Client: What is the target?

Consultant: It is a bacterial stress responsive A/B barrel domain. The binding site spans helical surface, neighbouring strands and adjoining loops, mixing nonpolar side chains with polar and charged ones.

Client: The target sequence is: MKPFLALLGLAMLTALPNLSAADSIGRFRHVVLFKFKDGTTPDQIAKVESEFRKLPSQIDAIIDFEWGTSQTVEVELAQGYTHCFLVTFQDKSGLQTYLPHPAHTAFVDLVKPLLDQVHVLDYVSSR

The starting 64-residue minibinder is: DLDDRYPKAYDGKDRNGNPVRIYQDDDDYLVFDRNRRLLYRADSFEELYDFFEDNGFHFLYFGI

Co-folded model of the target and the binder:
């Protein structure tokens, strides 16, 4: 680790333009939770995982993407949801580009028959 | 039949939880109730989205 690079980074932070807030505040977060039907195979789930992970490279409106499987200690609070995907857009217009995009609609066709339940939470980032 | 006429269709619900179906023809979106009555026609997805948001409609699966 080079301390001179850290010092330059700190100096850059003190001189950053006012627009750094536009990269953080006001981002549109699209949270998707999946609960799969009983009998959904590991291969089917792996296919859903891999196809969702491709969307960021296929849809320019996606500026960040993260996912994971439930590690909830109090399993009843997870309510059978096993997968969480966090899709980030610059603003609501990004979501409006994403939803009708052919890559997204193809993904929906893939996952829809495998879902017992889906939960979606959209919010504008406060920070 | 509407499903034969429009190869792209999506599902949603109205404010009261009643099913609606959205048919896409190029950039046009046609929203029908369960009795096949046209509720709304949008000339863009943004217009469709705004109508859904303003009127308490929501997408099923399409909103993933």

Consultant: All structures and binding effects here are computed, not measured. Each mutant is built on, and compared with, the best design so far, the incumbent.

Client: In the binder's helix, F45 rests against target Q96, L99 and P100, and E46 against Q96. Does binding survive F45W+E46R intact?

Consultant: No, it is predicted to weaken. W45 keeps those neighbours and hydrogen-bonds to Q96, but R46 only grazes Q96. Binder Y49 loses target L95, and binder F62 loses P100. The larger side chains may unsettle the fit, though neither can be blamed alone.

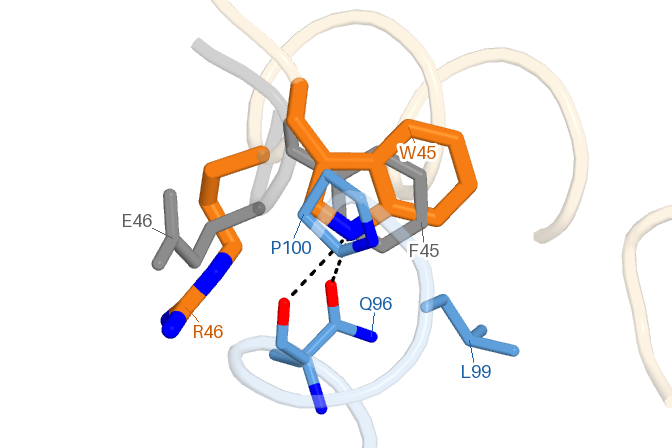
F45W+E46R beside target Q96, L99 and P100, with old side chains gray, new ones orange and target residues blue. Throughout, dashed lines are the polar contacts of just the one model drawn; the text counts only contacts that most of the models share.

Client: Binder Y49 lies against target K92, L95, Q96 and L99, and the loop residue Y61 against K112, L115 and V118. Should I prioritize Y49W+Y61F?

Consultant: No, deprioritize it; predicted binding falls. W49 reaches the same residues as the tyrosine, so its bulk adds no partner. F61 loses L115, and binder F62 loses target T105. Either substitution could be responsible.

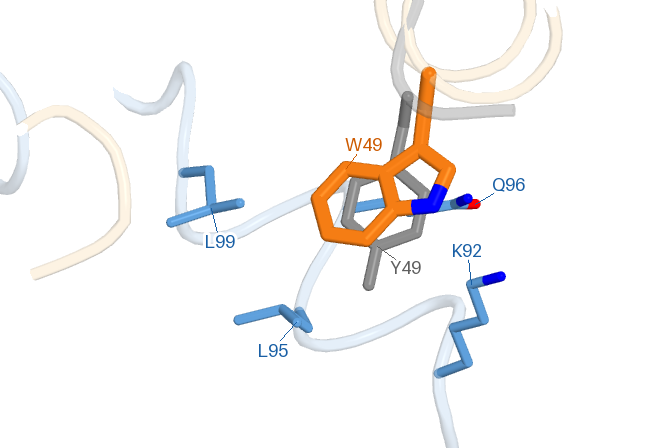
Y49W with target K92, L95, Q96 and L99.

Client: Y29, on the binder's third strand, just brushes target P100. Predict the consequence of Y29W for target engagement.

Consultant: Probably stronger engagement, so this becomes the incumbent. W29 settles against P100. Proline rings stack well on aromatic faces, and the broader indole likely closes a gap. The gain comes even though binder D11 loses its salt bridge to target K112.

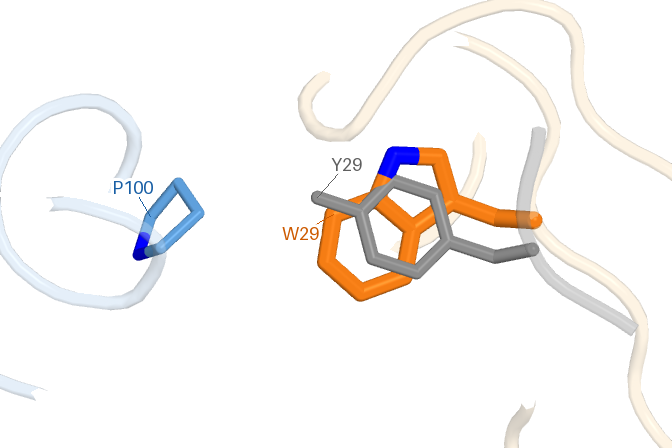
Y29W with target P100.

Client: F62, in the binder's terminal loop, contacts target L99, P100 and T105 in the starting design. Does binding survive F62W intact?

Consultant: No, the prediction is weaker binding. W62 keeps L99 and P100 and hydrogen-bonds to the L99 backbone, but loses T105. Binder G63 gains a backbone hydrogen bond to target H30. The indole may be too large to sit without shifting the loop.

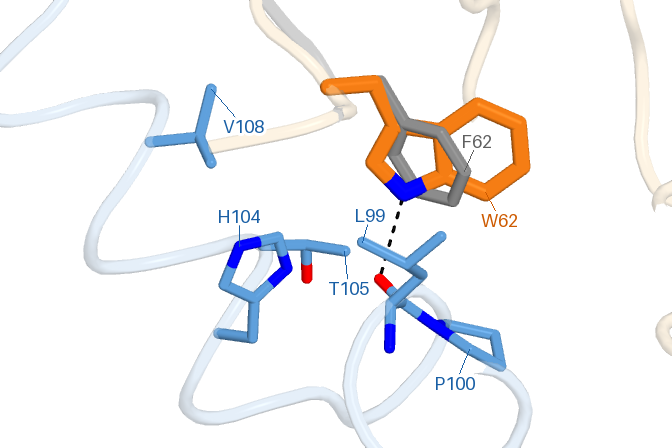
F62W with target L99, P100, H104, T105 and V108.

Client: Should I prioritize F62A, which removes that ring from beside L99, P100 and T105?

Consultant: No, predicted binding falls sharply. The model cannot place this binder with any confidence, so there are no contacts to interpret. A methyl group plausibly leaves too much of this largely nonpolar patch uncovered.

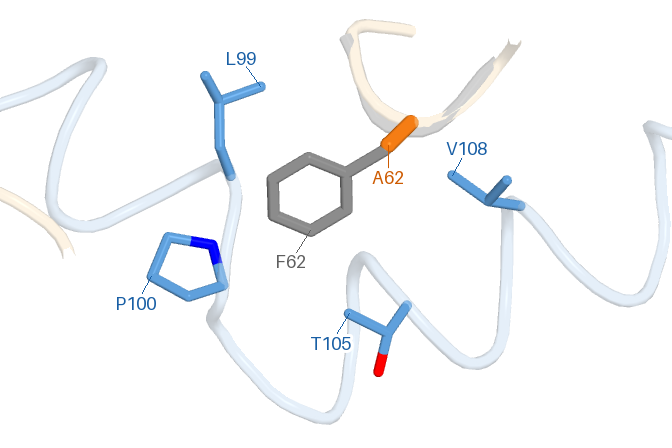
F62A with target L99, P100, T105 and V108.

Client: Y10, on the binder's first strand, touches target T105, while Y49 covers K92, L95, Q96 and L99. What would you predict for Y10F+Y49M?

Consultant: Probably weaker engagement. F10 keeps T105, but M49 only skims Q96. Binder E46 loses Q96, and binder D50 loses a salt bridge to K92 and a hydrogen bond to Q96. New contacts from binder I64 to target H104 and V108 do not compensate. I suspect flexible methionine cannot replace the broad ring, though it is not tested alone.

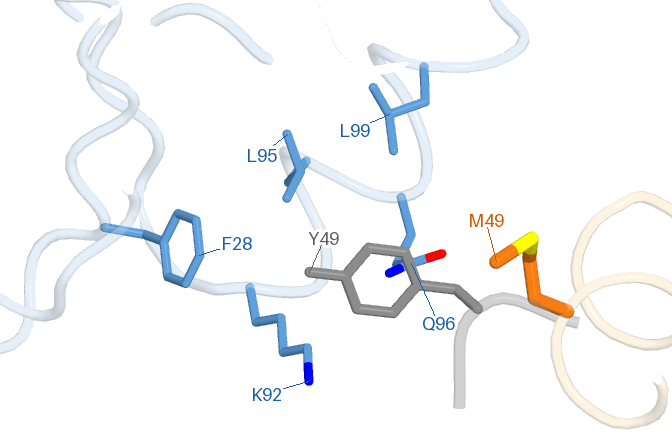
Y49M with target F28, K92, L95, Q96 and L99.

Client: Binder D43 sits in a loop with no lasting target contact, and F62 still lies by L99 and P100. Does binding survive D43R+F62L intact?

Consultant: Yes, and it is predicted to improve, making this the incumbent. R43 finds no steady partner, and L62 only lightly touches target L99, H104, T105 and V108, so the contacts do not explain the gain. Leucine may fit with less strain, or the charge reversal may act indirectly.

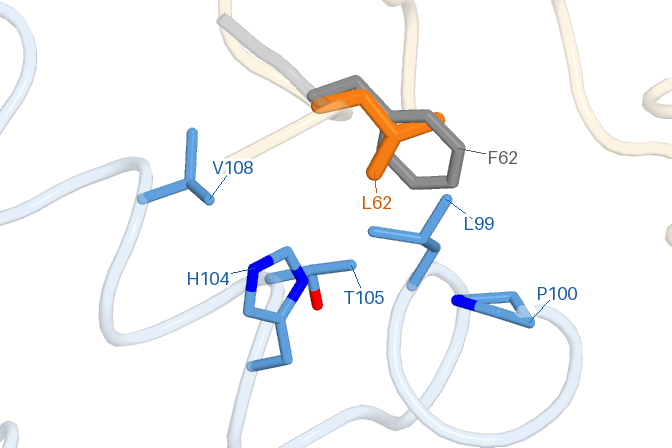
F62L with target L99, P100, H104, T105 and V108.

Client: Binder Y10 meets target T105, and the loop residue H58 has no regular partner on the target. Should I prioritize Y10F+H58Q?

Consultant: Yes, prioritize it; predicted binding rises, and both substitutions join the incumbent. F10 still meets T105, and Q58 makes no steady contact. Dropping the hydroxyl might suit the threonine's methyl group, but the contacts show no cause, and the credit cannot be divided.

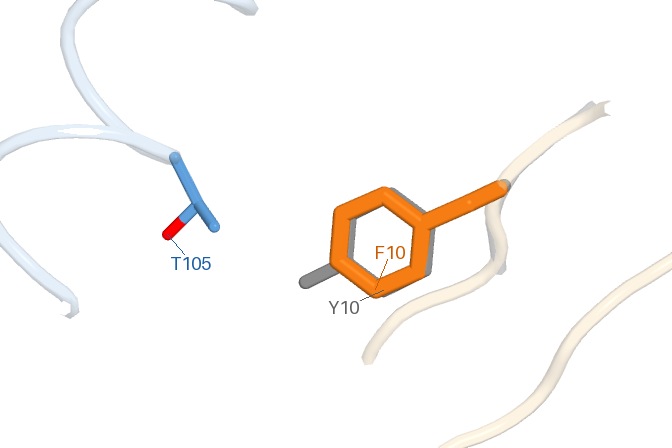
Y10F with target T105.

Client: Binder L62 lightly touches L99, H104, T105 and V108. The terminal I64 nestles against target F34 and V118, its backbone hydrogen-bonded to H30 and Y98. Predict the consequence of L62F+I64V.

Consultant: Probably weaker engagement. F62 regains L99 and P100, V64 keeps the old contacts and adds target V32 and F107, and binder G63 bonds to H30. More contacts evidently need not mean a better fit. The result is consistent with a preference for leucine at 62, but valine could also be at fault.

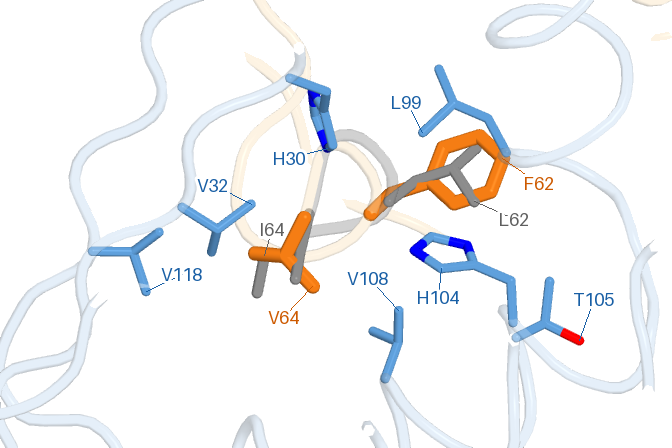
L62F+I64V with target H30, V32, L99, H104, T105, V108 and V118.

Client: D1, at the binder's N-terminus, has no persistent target contact. Does binding survive D1S intact?

Consultant: Yes, it is predicted to stay about the same. S1 also makes no steady contact, so this charge seems to matter little. The incumbent keeps D1.

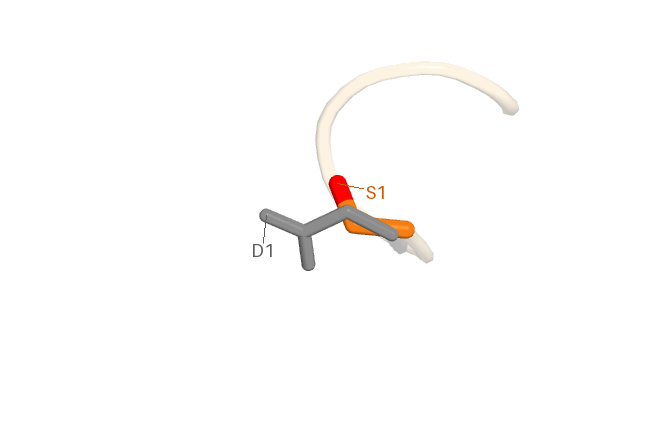
D1S, with no target residue near enough to be drawn.

Client: Binder W29 rests on target P100, and Y61 spans K112, L115 and V118. Is W29Y+Y61Q worth prioritizing?

Consultant: No, expected binding drops steeply. Y29 only brushes P100, and Q61 keeps just K112. Binder L62 moves onto L99, but F10 loses T105 and the D11 salt bridge to K112, which had returned, disappears. The reversal at 29 undoes an earlier gain, and polar glutamine is probably a poor cover for L115 and V118.

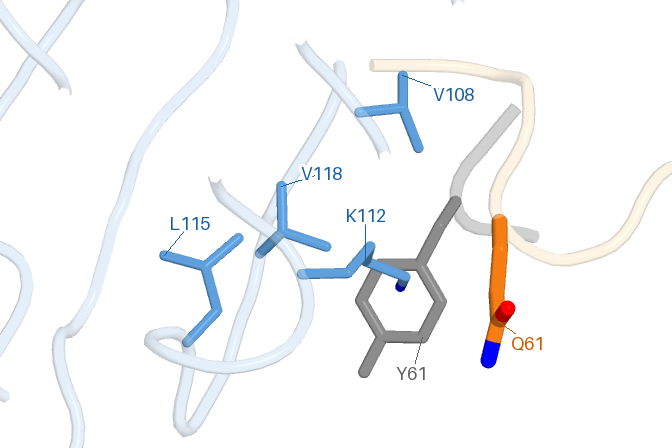
Y61Q with target V108, K112, L115 and V118.

Client: With binder F10 against target T105, and L62 skimming L99, H104, T105 and V108, what do you predict for F10Y+L62Y?

Consultant: Probably much weaker engagement. Y10 keeps T105. Y62 contacts L99 and T105 and hydrogen-bonds to the L99 backbone, while binder G63 bonds to H30. As with tryptophan, a large hydrogen-bonding ring at 62 may displace the loop, although the restored hydroxyl at 10 could share the blame.

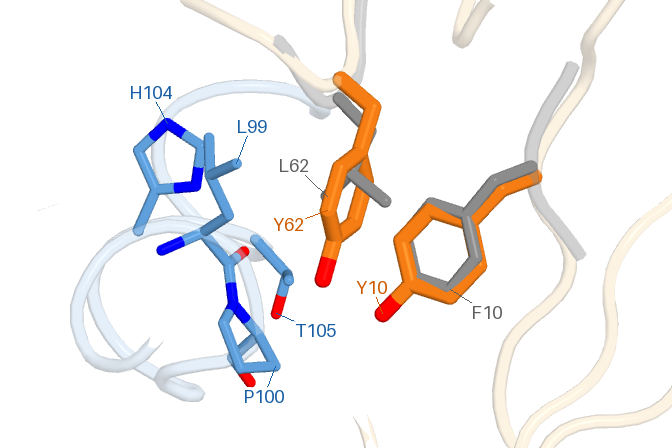
F10Y+L62Y with target L99, P100, H104 and T105.

Client: Binder I64 tucks against target F34 and V118, with backbone bonds to H30 and Y98. Does binding survive I64R intact?

Consultant: No, it is predicted to weaken greatly. R64 touches F34, L115 and V118, and its backbone trades H30 for H104. Binder Y61 loses L115 and V118, and D11 loses K112. A long, charged side chain likely suits this hydrophobic pocket poorly and crowds out the tyrosine.

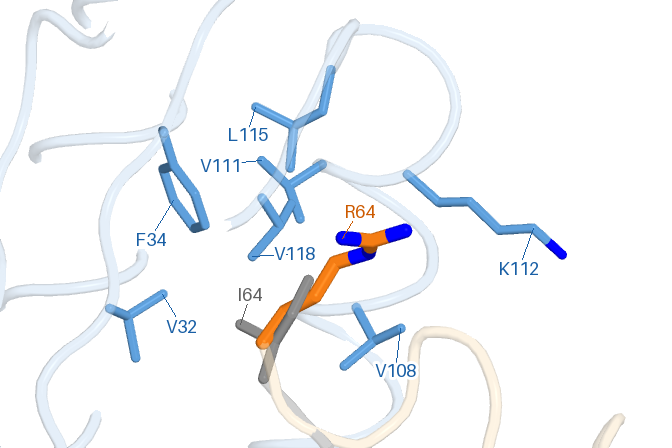
I64R with target V32, F34, V108, V111, K112, L115 and V118.

Client: G63, in the same binder loop, makes only glancing contact with target H30, L99 and V120. Should I prioritize G63M?

Consultant: No, computed binding falls. M63 leans on L99 and forms a backbone hydrogen bond to H30, and binder I64 gains target F107. Those additions do not explain a loss. Glycine may allow a backbone shape or close approach that a side chain hinders.

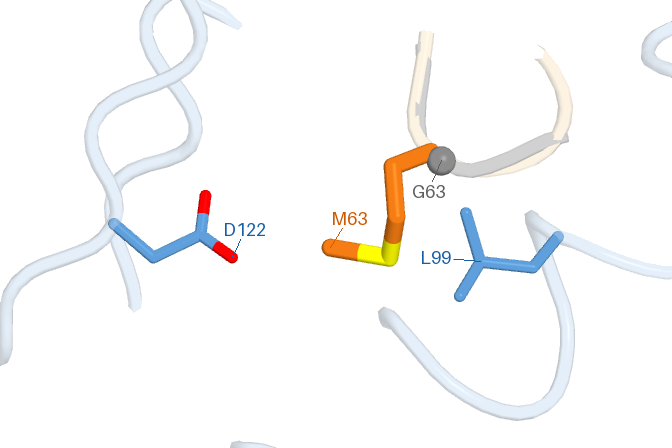
G63M with target L99 and D122.

Client: Binder Y61 covers target K112, L115 and V118, and G63 grazes H30, L99 and V120. Predict the consequence of Y61E+G63T.

Consultant: Probably far weaker engagement. E61 forms a salt bridge with K112 but abandons L115 and V118, and binder D11 loses its own bridge to that lysine. T63 bonds to H30 through its backbone, L62 gains L99, and I64 gains H104 and V108. Swapping one salt bridge for another probably cannot repay the lost nonpolar cover, and replacing glycine may add to the cost.

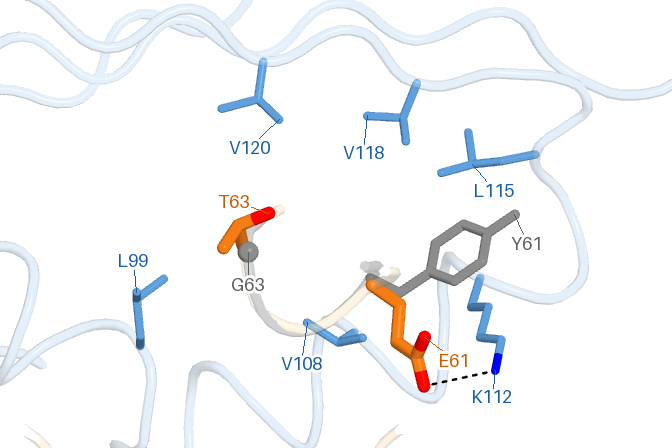
Y61E+G63T with target L99, V108, K112, L115, V118 and V120.

Client: On the binder's helix, E46 touches target Q96 and E53 forms a salt bridge with K92. Does binding survive E46S+E53R intact?

Consultant: No, the model has it weakening severely. S46 hydrogen-bonds to Q96, but R53 puts a positive charge close to K92. Turning attraction into repulsion is the likeliest cause, though the serine's share is unknown.

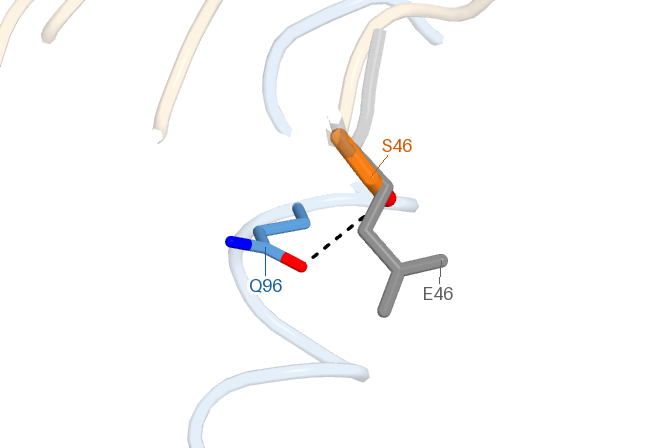
E46S with target Q96.

Client: Binder Y49 lies across target K92, L95, Q96 and L99, and L62 lightly meets L99, H104, T105 and V108. Should I prioritize Y49M+L62Q?

Consultant: No, predicted binding falls a long way. M49 merely brushes Q96 and L99, and binder D50 again loses K92 and Q96, suggesting that the ring at 49 helps seat the helix. Q62 hydrogen-bonds to T105 and the L99 backbone, but those bonds may not repay the cost of taking a polar group out of water.

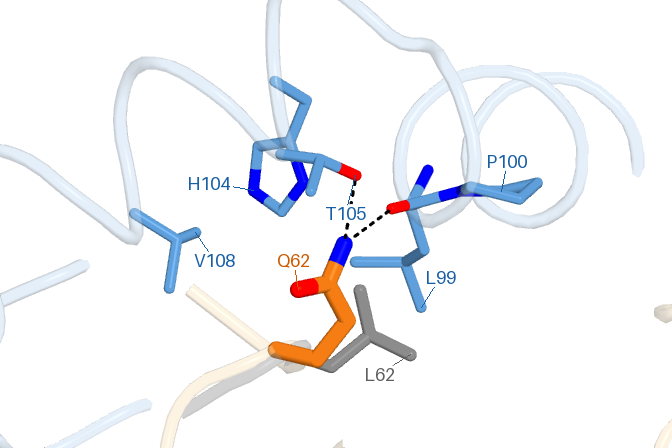
L62Q with target L99, P100, H104, T105 and V108.

Client: Which design comes out best overall?

Consultant: The incumbent carrying Y10F+Y29W+D43R+H58Q+F62L. It is predicted to bind far better than the start, with a confidently modelled interface.

Its sequence is: DLDDRYPKAFDGKDRNGNPVRIYQDDDDWLVFDRNRRLLYRARSFEELYDFFEDNGFQFLYLGI

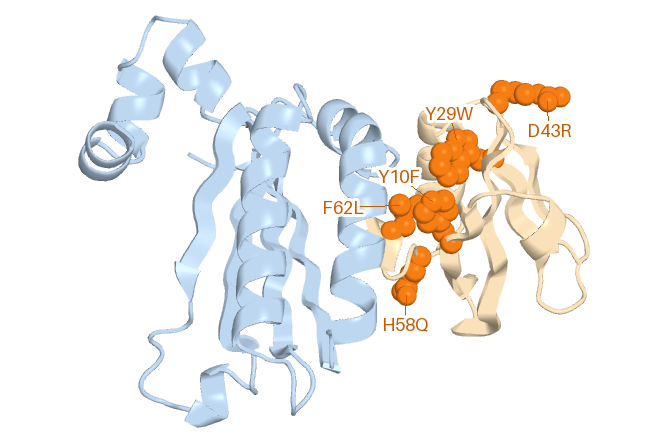
The final complex, with the target pale blue, the binder pale orange and side chains that differ from the start as orange spheres.

Client: What does this target want from a binder?

Consultant: The predictions favor nonpolar cover bordered by complementary charges. Binder F45 and Y49 lie over the target surface from K92 to P100, W29 meets P100, and F10 meets T105. Tryptophan at 29 is the only gain traced to a single substitution.

In the terminal loop, they favor tyrosine at 61 over K112, L115 and V118, a medium-sized nonpolar residue such as leucine at 62, and glycine at 63. At 64 they favor isoleucine against F34 and V118, with its backbone bonded to H30 and Y98. Around the edge, binder D50 and E53 pair with target K92, D11 with K112, and K8 with D109, while E46 and D50 touch Q96.

They disfavor positive charge near K92, arginine at 64, and alanine or tryptophan at 62. Mutants with methionine at 49, or glutamine or glutamate at 61, also fare badly, though always alongside another substitution. Avoid trading nonpolar fit for extra hydrogen bonds: several mutants gain such bonds and are still predicted to bind more weakly.